User: The target is galectin from Channa argus: MLKTTFRAGQTLTIGGVPTLKAEDFSVNICTDDNNIALHVNPRFQYHDDKKKVVFNSCQGGSWEQEIREGEFPFFHGTEFKIVIKFNGKDFVVTFSDGTNVVFLNRIGLEEYPFINIHGDCSITSFNIV

The starting nanobody, numbered sequentially like the target, is: QVQLQESGGGLVQAGGSLRLSCAASGSISNIVFMGWYRQAPGKEREQVAGILFDGYTHYADSVKGRFTISRDNDTVYLQMNSLKPEDTAVYYCAALVYTVGRGLSPEKYWGQGTQVTVSS

Here is the predicted structure of the unmutated complex.
Amino acid sequence: MLKTTFRAGQTLTIGGVPTLKAEDFSVNICTDDNNIALHVNPRFQYHDDKKKVVFNSCQGGSWEQEIREGEFPFFHGTEFKIVIKFNGKDFVVTFSDGTNVVFLNRIGLEEYPFINIHGDCSITSFNIV
Amino acid sequence: QVQLQESGGGLVQAGGSLRLSCAASGSISNIVFMGWYRQAPGKEREQVAGILFDGYTHYADSVKGRFTISRDNDTVYLQMNSLKPEDTAVYYCAALVYTVGRGLSPEKYWGQGTQVTVSS
């Protein structure tokens, strides 16, 4: 868990490489482990999901309604970019192939103190502007 | 509004080169992504290459090592080397754009297309 404040108006760019046998990984914008404003979860294989990106939020330890829009521009062993623009009332998440998803800031804070990356990838770059 | 105008298509022999350009104009605040796509007759449109605002590039496997995408401000280029007959298609540029006065979500804009024909 990285203590790095992400504020409305900023853009976060994360580069990473999924492992050769990656099943899934996630990027999380949060106040703590139980309160996640944005969960971006590429799933190569996870239960019945195959090559799906799942978006959600978590409040008080309870997951909310999933969004499953968009393509799956991730490949084992190949670098990806995830670009997250925080607008205050939503996040615009853009992937390396230019596809994007708009996700509502359901928690509604204007800044989040932690960025958390879990699962089967190595992080190659991390930038907030 | 935003407009994209492609240029640089044409007829070329196999093994030859072409350079496509695409200029974005209009009420542009920021361009997050620009890309090249192609569509051959009877086939679905496919992404060929893309470039993010920070310079990160992405290529289809079929063109890696032969095509290079680059960007200068609101103009994107596709250098196409070692062209093959299977590269024959209409090439489209696309951009993911934040427009002036249009809120906080970006929109995708497409050009009209430029024909590339590679003769054997």

Model: All structures and binding effects here are computed estimates, untested by experiment.

User: Would Phe33 to Thr in the binder change binding?

Model: Yes, predicted binding is far weaker. In CDR1, Phe33 rests against target Asp97 and Gly98. With Thr, no reliable binding mode emerges, perhaps because it is too small to cover that loop.

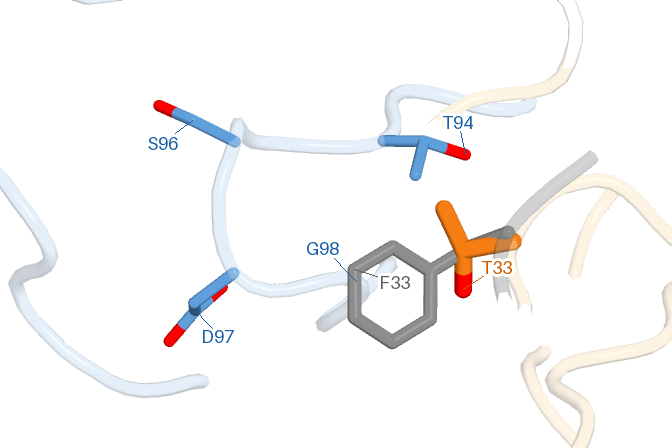
Phe33 to Thr on the parent's pose, with the old side chain gray, the new orange, and target residues including Asp97 and Gly98 blue. Throughout, dashed lines are the polar contacts of just the one model drawn; some don't hold up in repeat predictions, and the text doesn't count them.

User: What happens with Phe53 to Pro, Tyr56 to Val, Leu96 to Ile and Tyr98 to Trp?

Model: Predicted binding drops sharply. The parent's Phe53 contacts target Val83, Tyr56 lies against Glu79, Lys81 and Ser96, Leu96 meets Asn100, and Tyr98 grazes Lys85 and Val92. The variant's placement is uncertain, and no single substitution can be blamed.

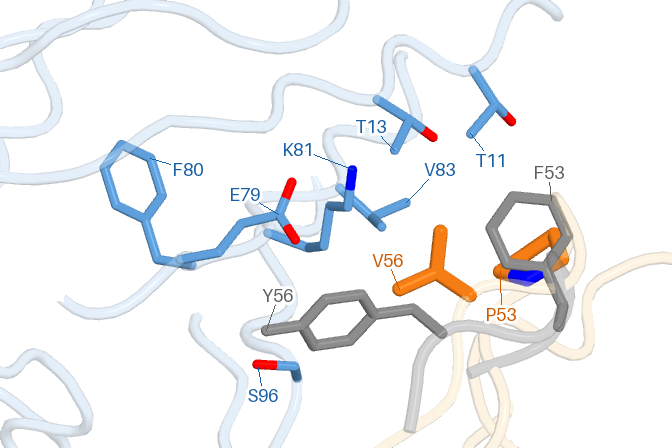
Tyr56 to Val and Phe53 to Pro, near target Glu79, Lys81 and Val83.

User: Does a variant with Phe53 to Leu, Asp54 to Ile, Leu96 to Val and Leu104 to Glu hold on more tightly?

Model: Seemingly not; its modelled grip loosens greatly. It cannot be placed reliably, but Ile cannot reproduce Asp54's salt bridge to target Lys81. Two hydrophobic side chains also shrink, and a charge replaces Leu104 beside target Asn87.

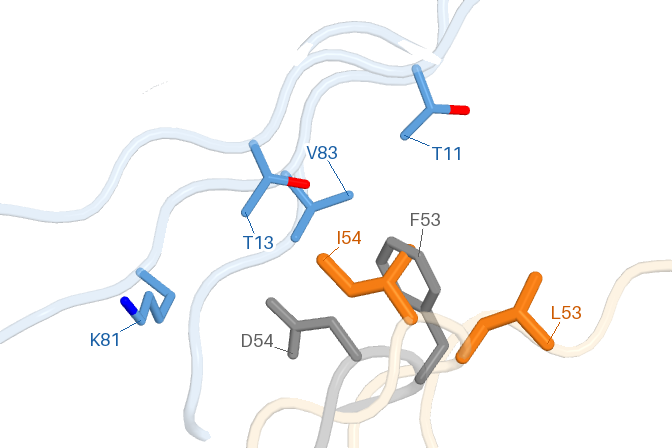
Asp54 to Ile and Phe53 to Leu, near target Lys81 and Val83.

User: What verdict would you give Pro106 to Ile?

Model: Very favourable; predicted binding rises greatly, and this becomes the parent. In CDR3, Pro106 touches target Val92, while Ile reaches Asn100 too, plausibly covering these strands better with its branched, nonpolar side chain. Binder Tyr98 settles against Val92 and Leu96 moves from Asn100 to Gly98, although Leu104 loses its backbone hydrogen bond to Asn87.

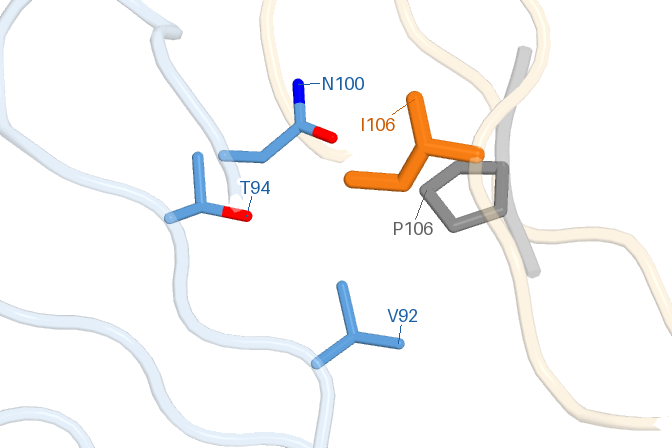
Pro106 to Ile, with target Val92, Thr94 and Asn100.

User: Should Tyr56 to Ser with Tyr98 to Asp be considered a gain-of-binding variant?

Model: No, it is predicted to lose heavily and has no dependable pose. The parent's rings cover target Glu79, Lys81 and Ser96, and Lys85 and Val92, respectively. Small polar replacements probably leave these surfaces bare.

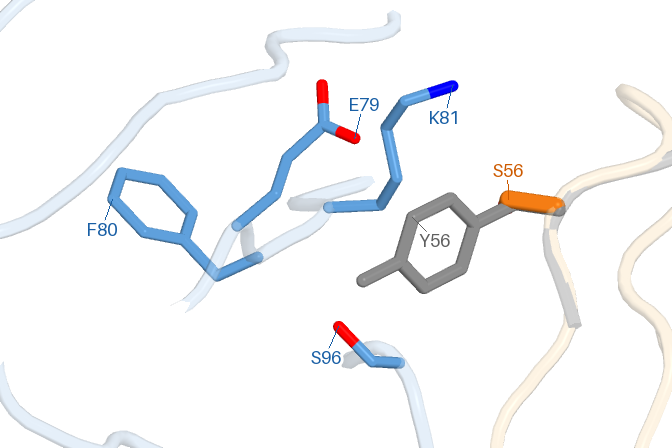
Tyr56 to Ser on the parent's pose, near target Glu79, Lys81 and Ser96.

User: Is the variant with Phe33 to Leu and His58 to Tyr stronger than the parent?

Model: No, it is computed to be far weaker, with an unresolved placement. Both original residues touch target Asp97, so that loop may be sensitive to shape, though their effects cannot be separated.

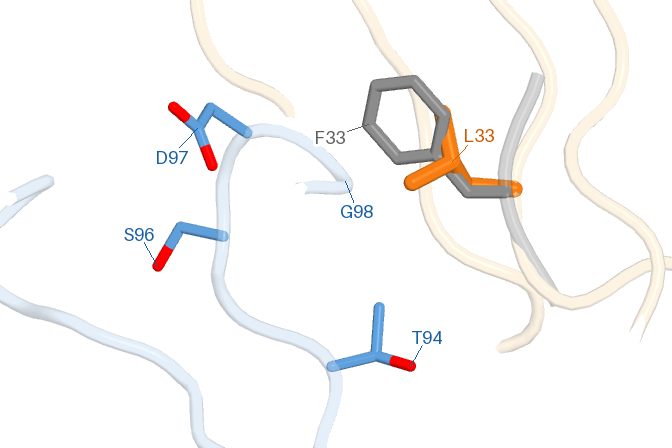
Phe33 to Leu on the parent's pose, near target Asp97 and Gly98.

User: Would Phe33 to Leu, Leu52 to Ala, Tyr98 to Leu and Leu104 to Trp alter binding?

Model: Yes, it is expected to be much weaker, and no clear pose forms. Besides losing two rings, the variant trims Leu52, which contacts target Lys81 and Val83. Trp may also crowd Leu104's spot against target Lys85, Asn87 and Val92.

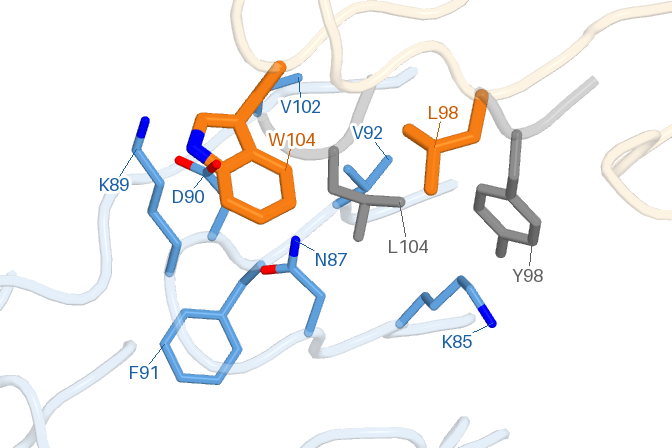
Leu104 to Trp and Tyr98 to Leu on the parent's pose, near target Lys85, Asn87 and Val92.

User: What happens if we go with Asp54 to Glu and Ile106 to Pro?

Model: Predicted binding gets far weaker, without a trustworthy pose. Restoring Pro undoes the earlier gain at target Val92 and Asn100. Glu keeps the negative charge, but its extra length might suit target Lys81 less well.

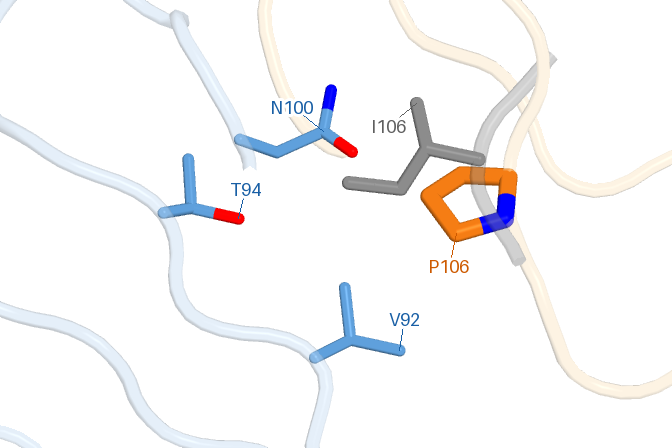
Ile106 to Pro, with target Val92, Thr94 and Asn100.

User: Does the Ser105 to Asp variant hold on more tightly?

Model: Seemingly not; its predicted grip loosens. Ser105 only brushes target Val92 and Val102, whereas Asp puts a negative charge near target Asp90, where repulsion is likely.

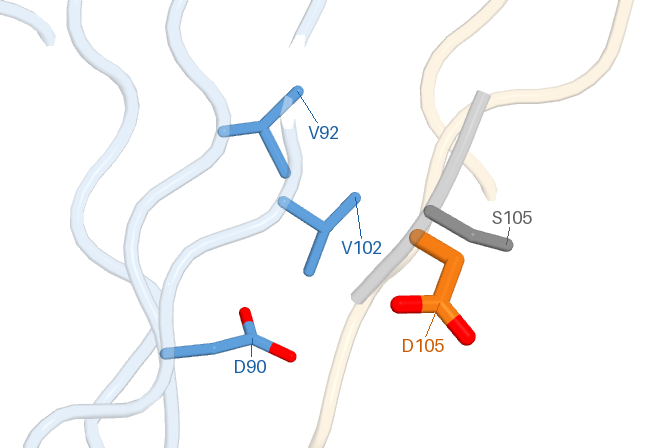
Ser105 to Asp, with target Asp90, Val92 and Val102.

User: What is your verdict on Tyr56 to Leu?

Model: Very unfavourable; computed binding falls steeply. In CDR2, Tyr56 hydrogen-bonds to the backbone of target Glu79 and lies against Glu79, Lys81 and Ser96. Leu merely skims Lys81 and the pose shifts, suggesting that hydrophobicity alone cannot replace a broad, flat ring.

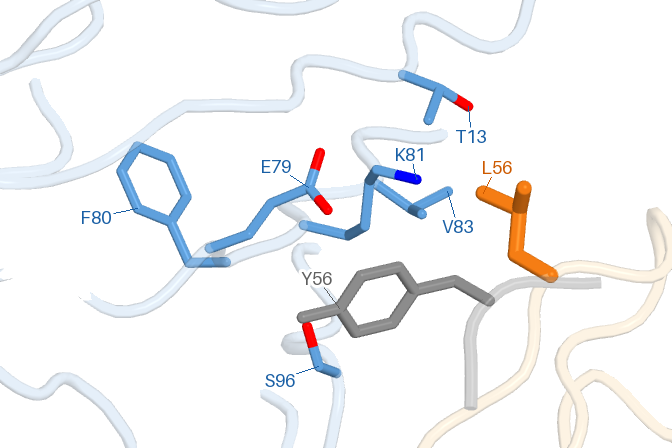
Tyr56 to Leu, near target Glu79, Lys81 and Ser96.

User: Does Val32 to Ala count as a gain of binding?

Model: No, it loses predicted binding. Val32 touches target Thr94, which Ala seems too short to reach. Binder Leu52 also leaves Val83, and new contacts from Gln47 to Asp97 and His58 to Ser96 apparently cannot compensate.

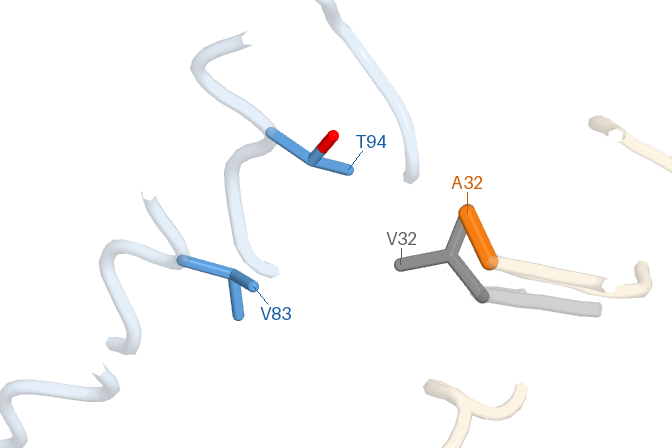
Val32 to Ala, with target Val83 and Thr94.

User: Is the variant with Val100 to Glu and Arg102 to Gly a stronger binder?

Model: Yes, it is predicted to be stronger and becomes the parent. Val100 has no lasting contact, while Glu hydrogen-bonds to target Asn87. Arg102 grazes target Lys89, while Gly forms a backbone hydrogen bond to it. Removing a positive charge near that lysine may help, but neither substitution is tested alone.

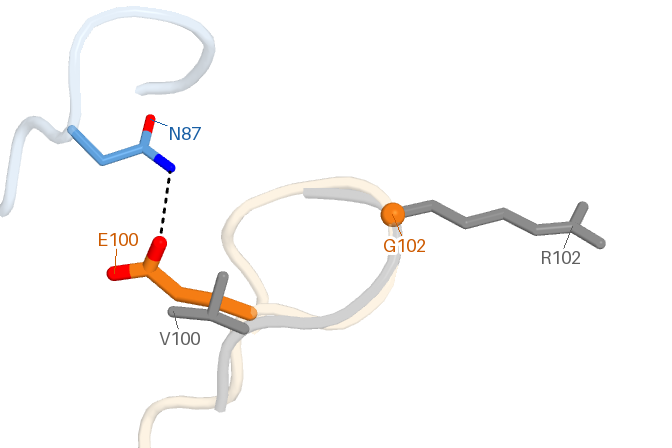
Arg102 to Gly and Val100 to Glu, with target Asn87.

User: Would Leu52 to Tyr with Ser105 to Ile bind any differently?

Model: Yes, far more weakly by prediction, with no settled placement. Leu52 fits against target Lys81 and Val83, and Ser105 sits by Val92 and Val102. Either bulkier replacement could crowd the interface.

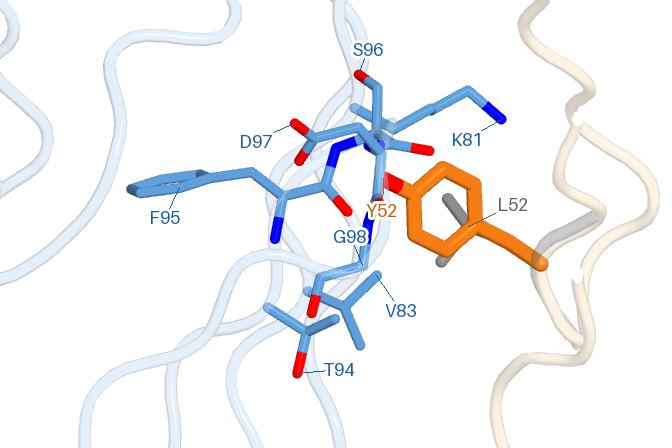
Leu52 to Tyr on the parent's pose, near target Lys81 and Val83.

User: What happens with Asp54 to Ile alone?

Model: Modelled binding gets weaker. Ile still touches target Lys81, but the salt bridge goes. Binder Leu52 and Phe53 leave Val83 and Val32 leaves Thr94, although Ser105 gains a hydrogen bond to Asp90. The charge pair probably helps seat the neighbouring residues.

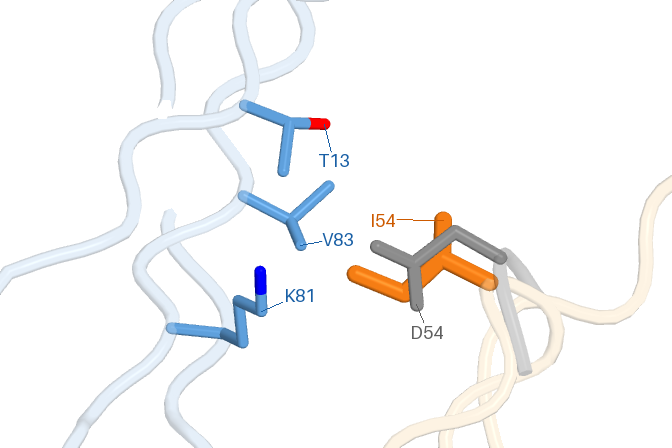
Asp54 to Ile, near target Lys81 and Val83.

User: Does Leu52 to Gln with Ile106 to Lys tighten the hold?

Model: Seemingly not; the predicted hold is far looser and the pose is indeterminate. The original residues contact target Val83 and Val92, respectively, and these nonpolar partners probably suit polar or charged replacements poorly.

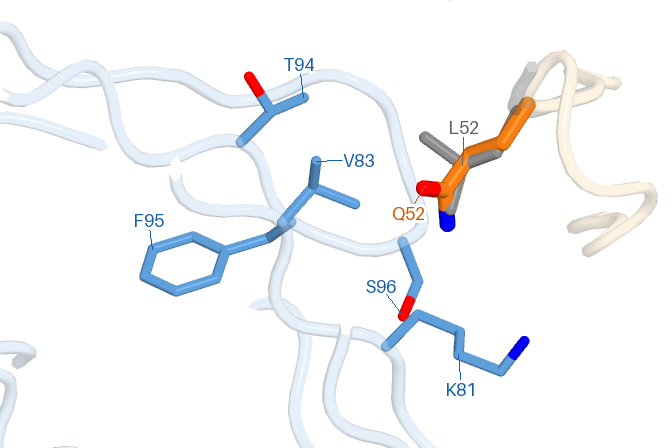
Leu52 to Gln on the parent's pose, near target Lys81 and Val83.

User: What verdict would you give His58 to Arg?

Model: Neutral; predicted binding is about flat, so the parent stays. His58 touches target Asp97. Arg reaches Ser96 too but forms no salt bridge with Asp97, which may explain why its charge adds little.

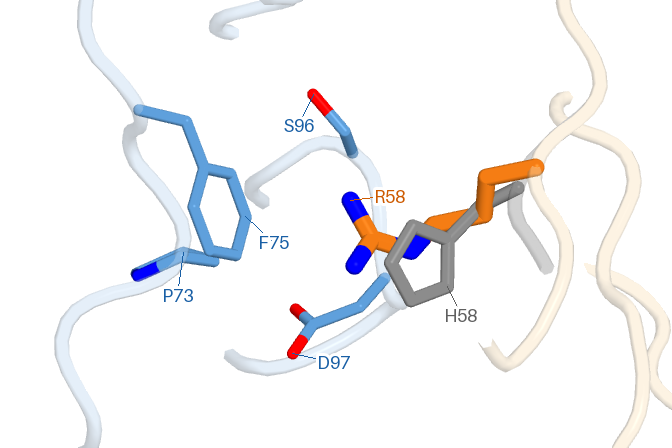
His58 to Arg, near target Ser96 and Asp97.

User: Should Tyr56 to Phe, Thr99 to Val, Gly103 to Arg and Lys108 to Arg be considered a gain-of-binding variant?

Model: Yes, it gains predicted binding and is kept. Phe56 gives up the hydrogen bond but retains target Glu79, Lys81 and Ser96 and adds Phe80. Where Gly103 brushes target Lys89 and Asp90, Arg lies against both and forms a salt bridge with Asp90, while binder Leu104 stops packing against Asp90. Positions 99 and 108 make no steady contact before or after. The ring and salt bridge are plausible contributors, though neither is isolated.

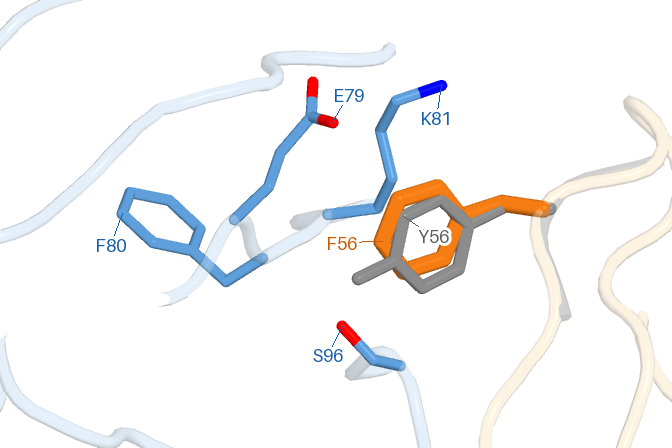
Tyr56 to Phe, with target Glu79, Phe80, Lys81 and Ser96.

User: Which design is best overall?

Model: That last variant, predicted to bind far better than the start, with a confidently modelled interface. It also carries Pro106 to Ile, Val100 to Glu and Arg102 to Gly, although the latter two are no longer among its main contacts.

Its sequence is: QVQLQESGGGLVQAGGSLRLSCAASGSISNIVFMGWYRQAPGKEREQVAGILFDGFTHYADSVKGRFTISRDNDTVYLQMNSLKPEDTAVYYCAALVYVEGGRLSIERYWGQGTQVTVSS

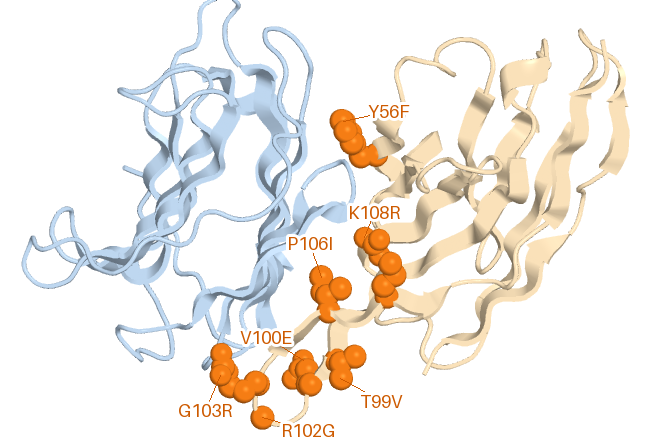
The final complex, with the target pale blue, the binder pale orange and side chains differing from the start as orange spheres.

User: What does this target want from a binder?

Model: The predictions favour nonpolar coverage of its strands: binder Ile106 against target Val92 and Asn100, and Val32 against Thr94. They favour aromatic rings at binder position 33, against target Asp97 and Gly98, and at 56, against Glu79 and Lys81, where the hydroxyl appears dispensable. Binder Leu52 and Phe53 cover target Val83, while Tyr98 and Leu104 cover Lys85 and Val92, though these are only varied in combinations.

Complementary charges suit the models too: binder Asp54 with target Lys81 and, less certainly, binder Arg103 with target Asp90. Binder position 58 accepts His or Arg. The predictions argue against shrinking binder residues 32, 33 or 56 to small or nonaromatic replacements like those tried, removing the acid at 54, or adding one at 105 near target Asp90.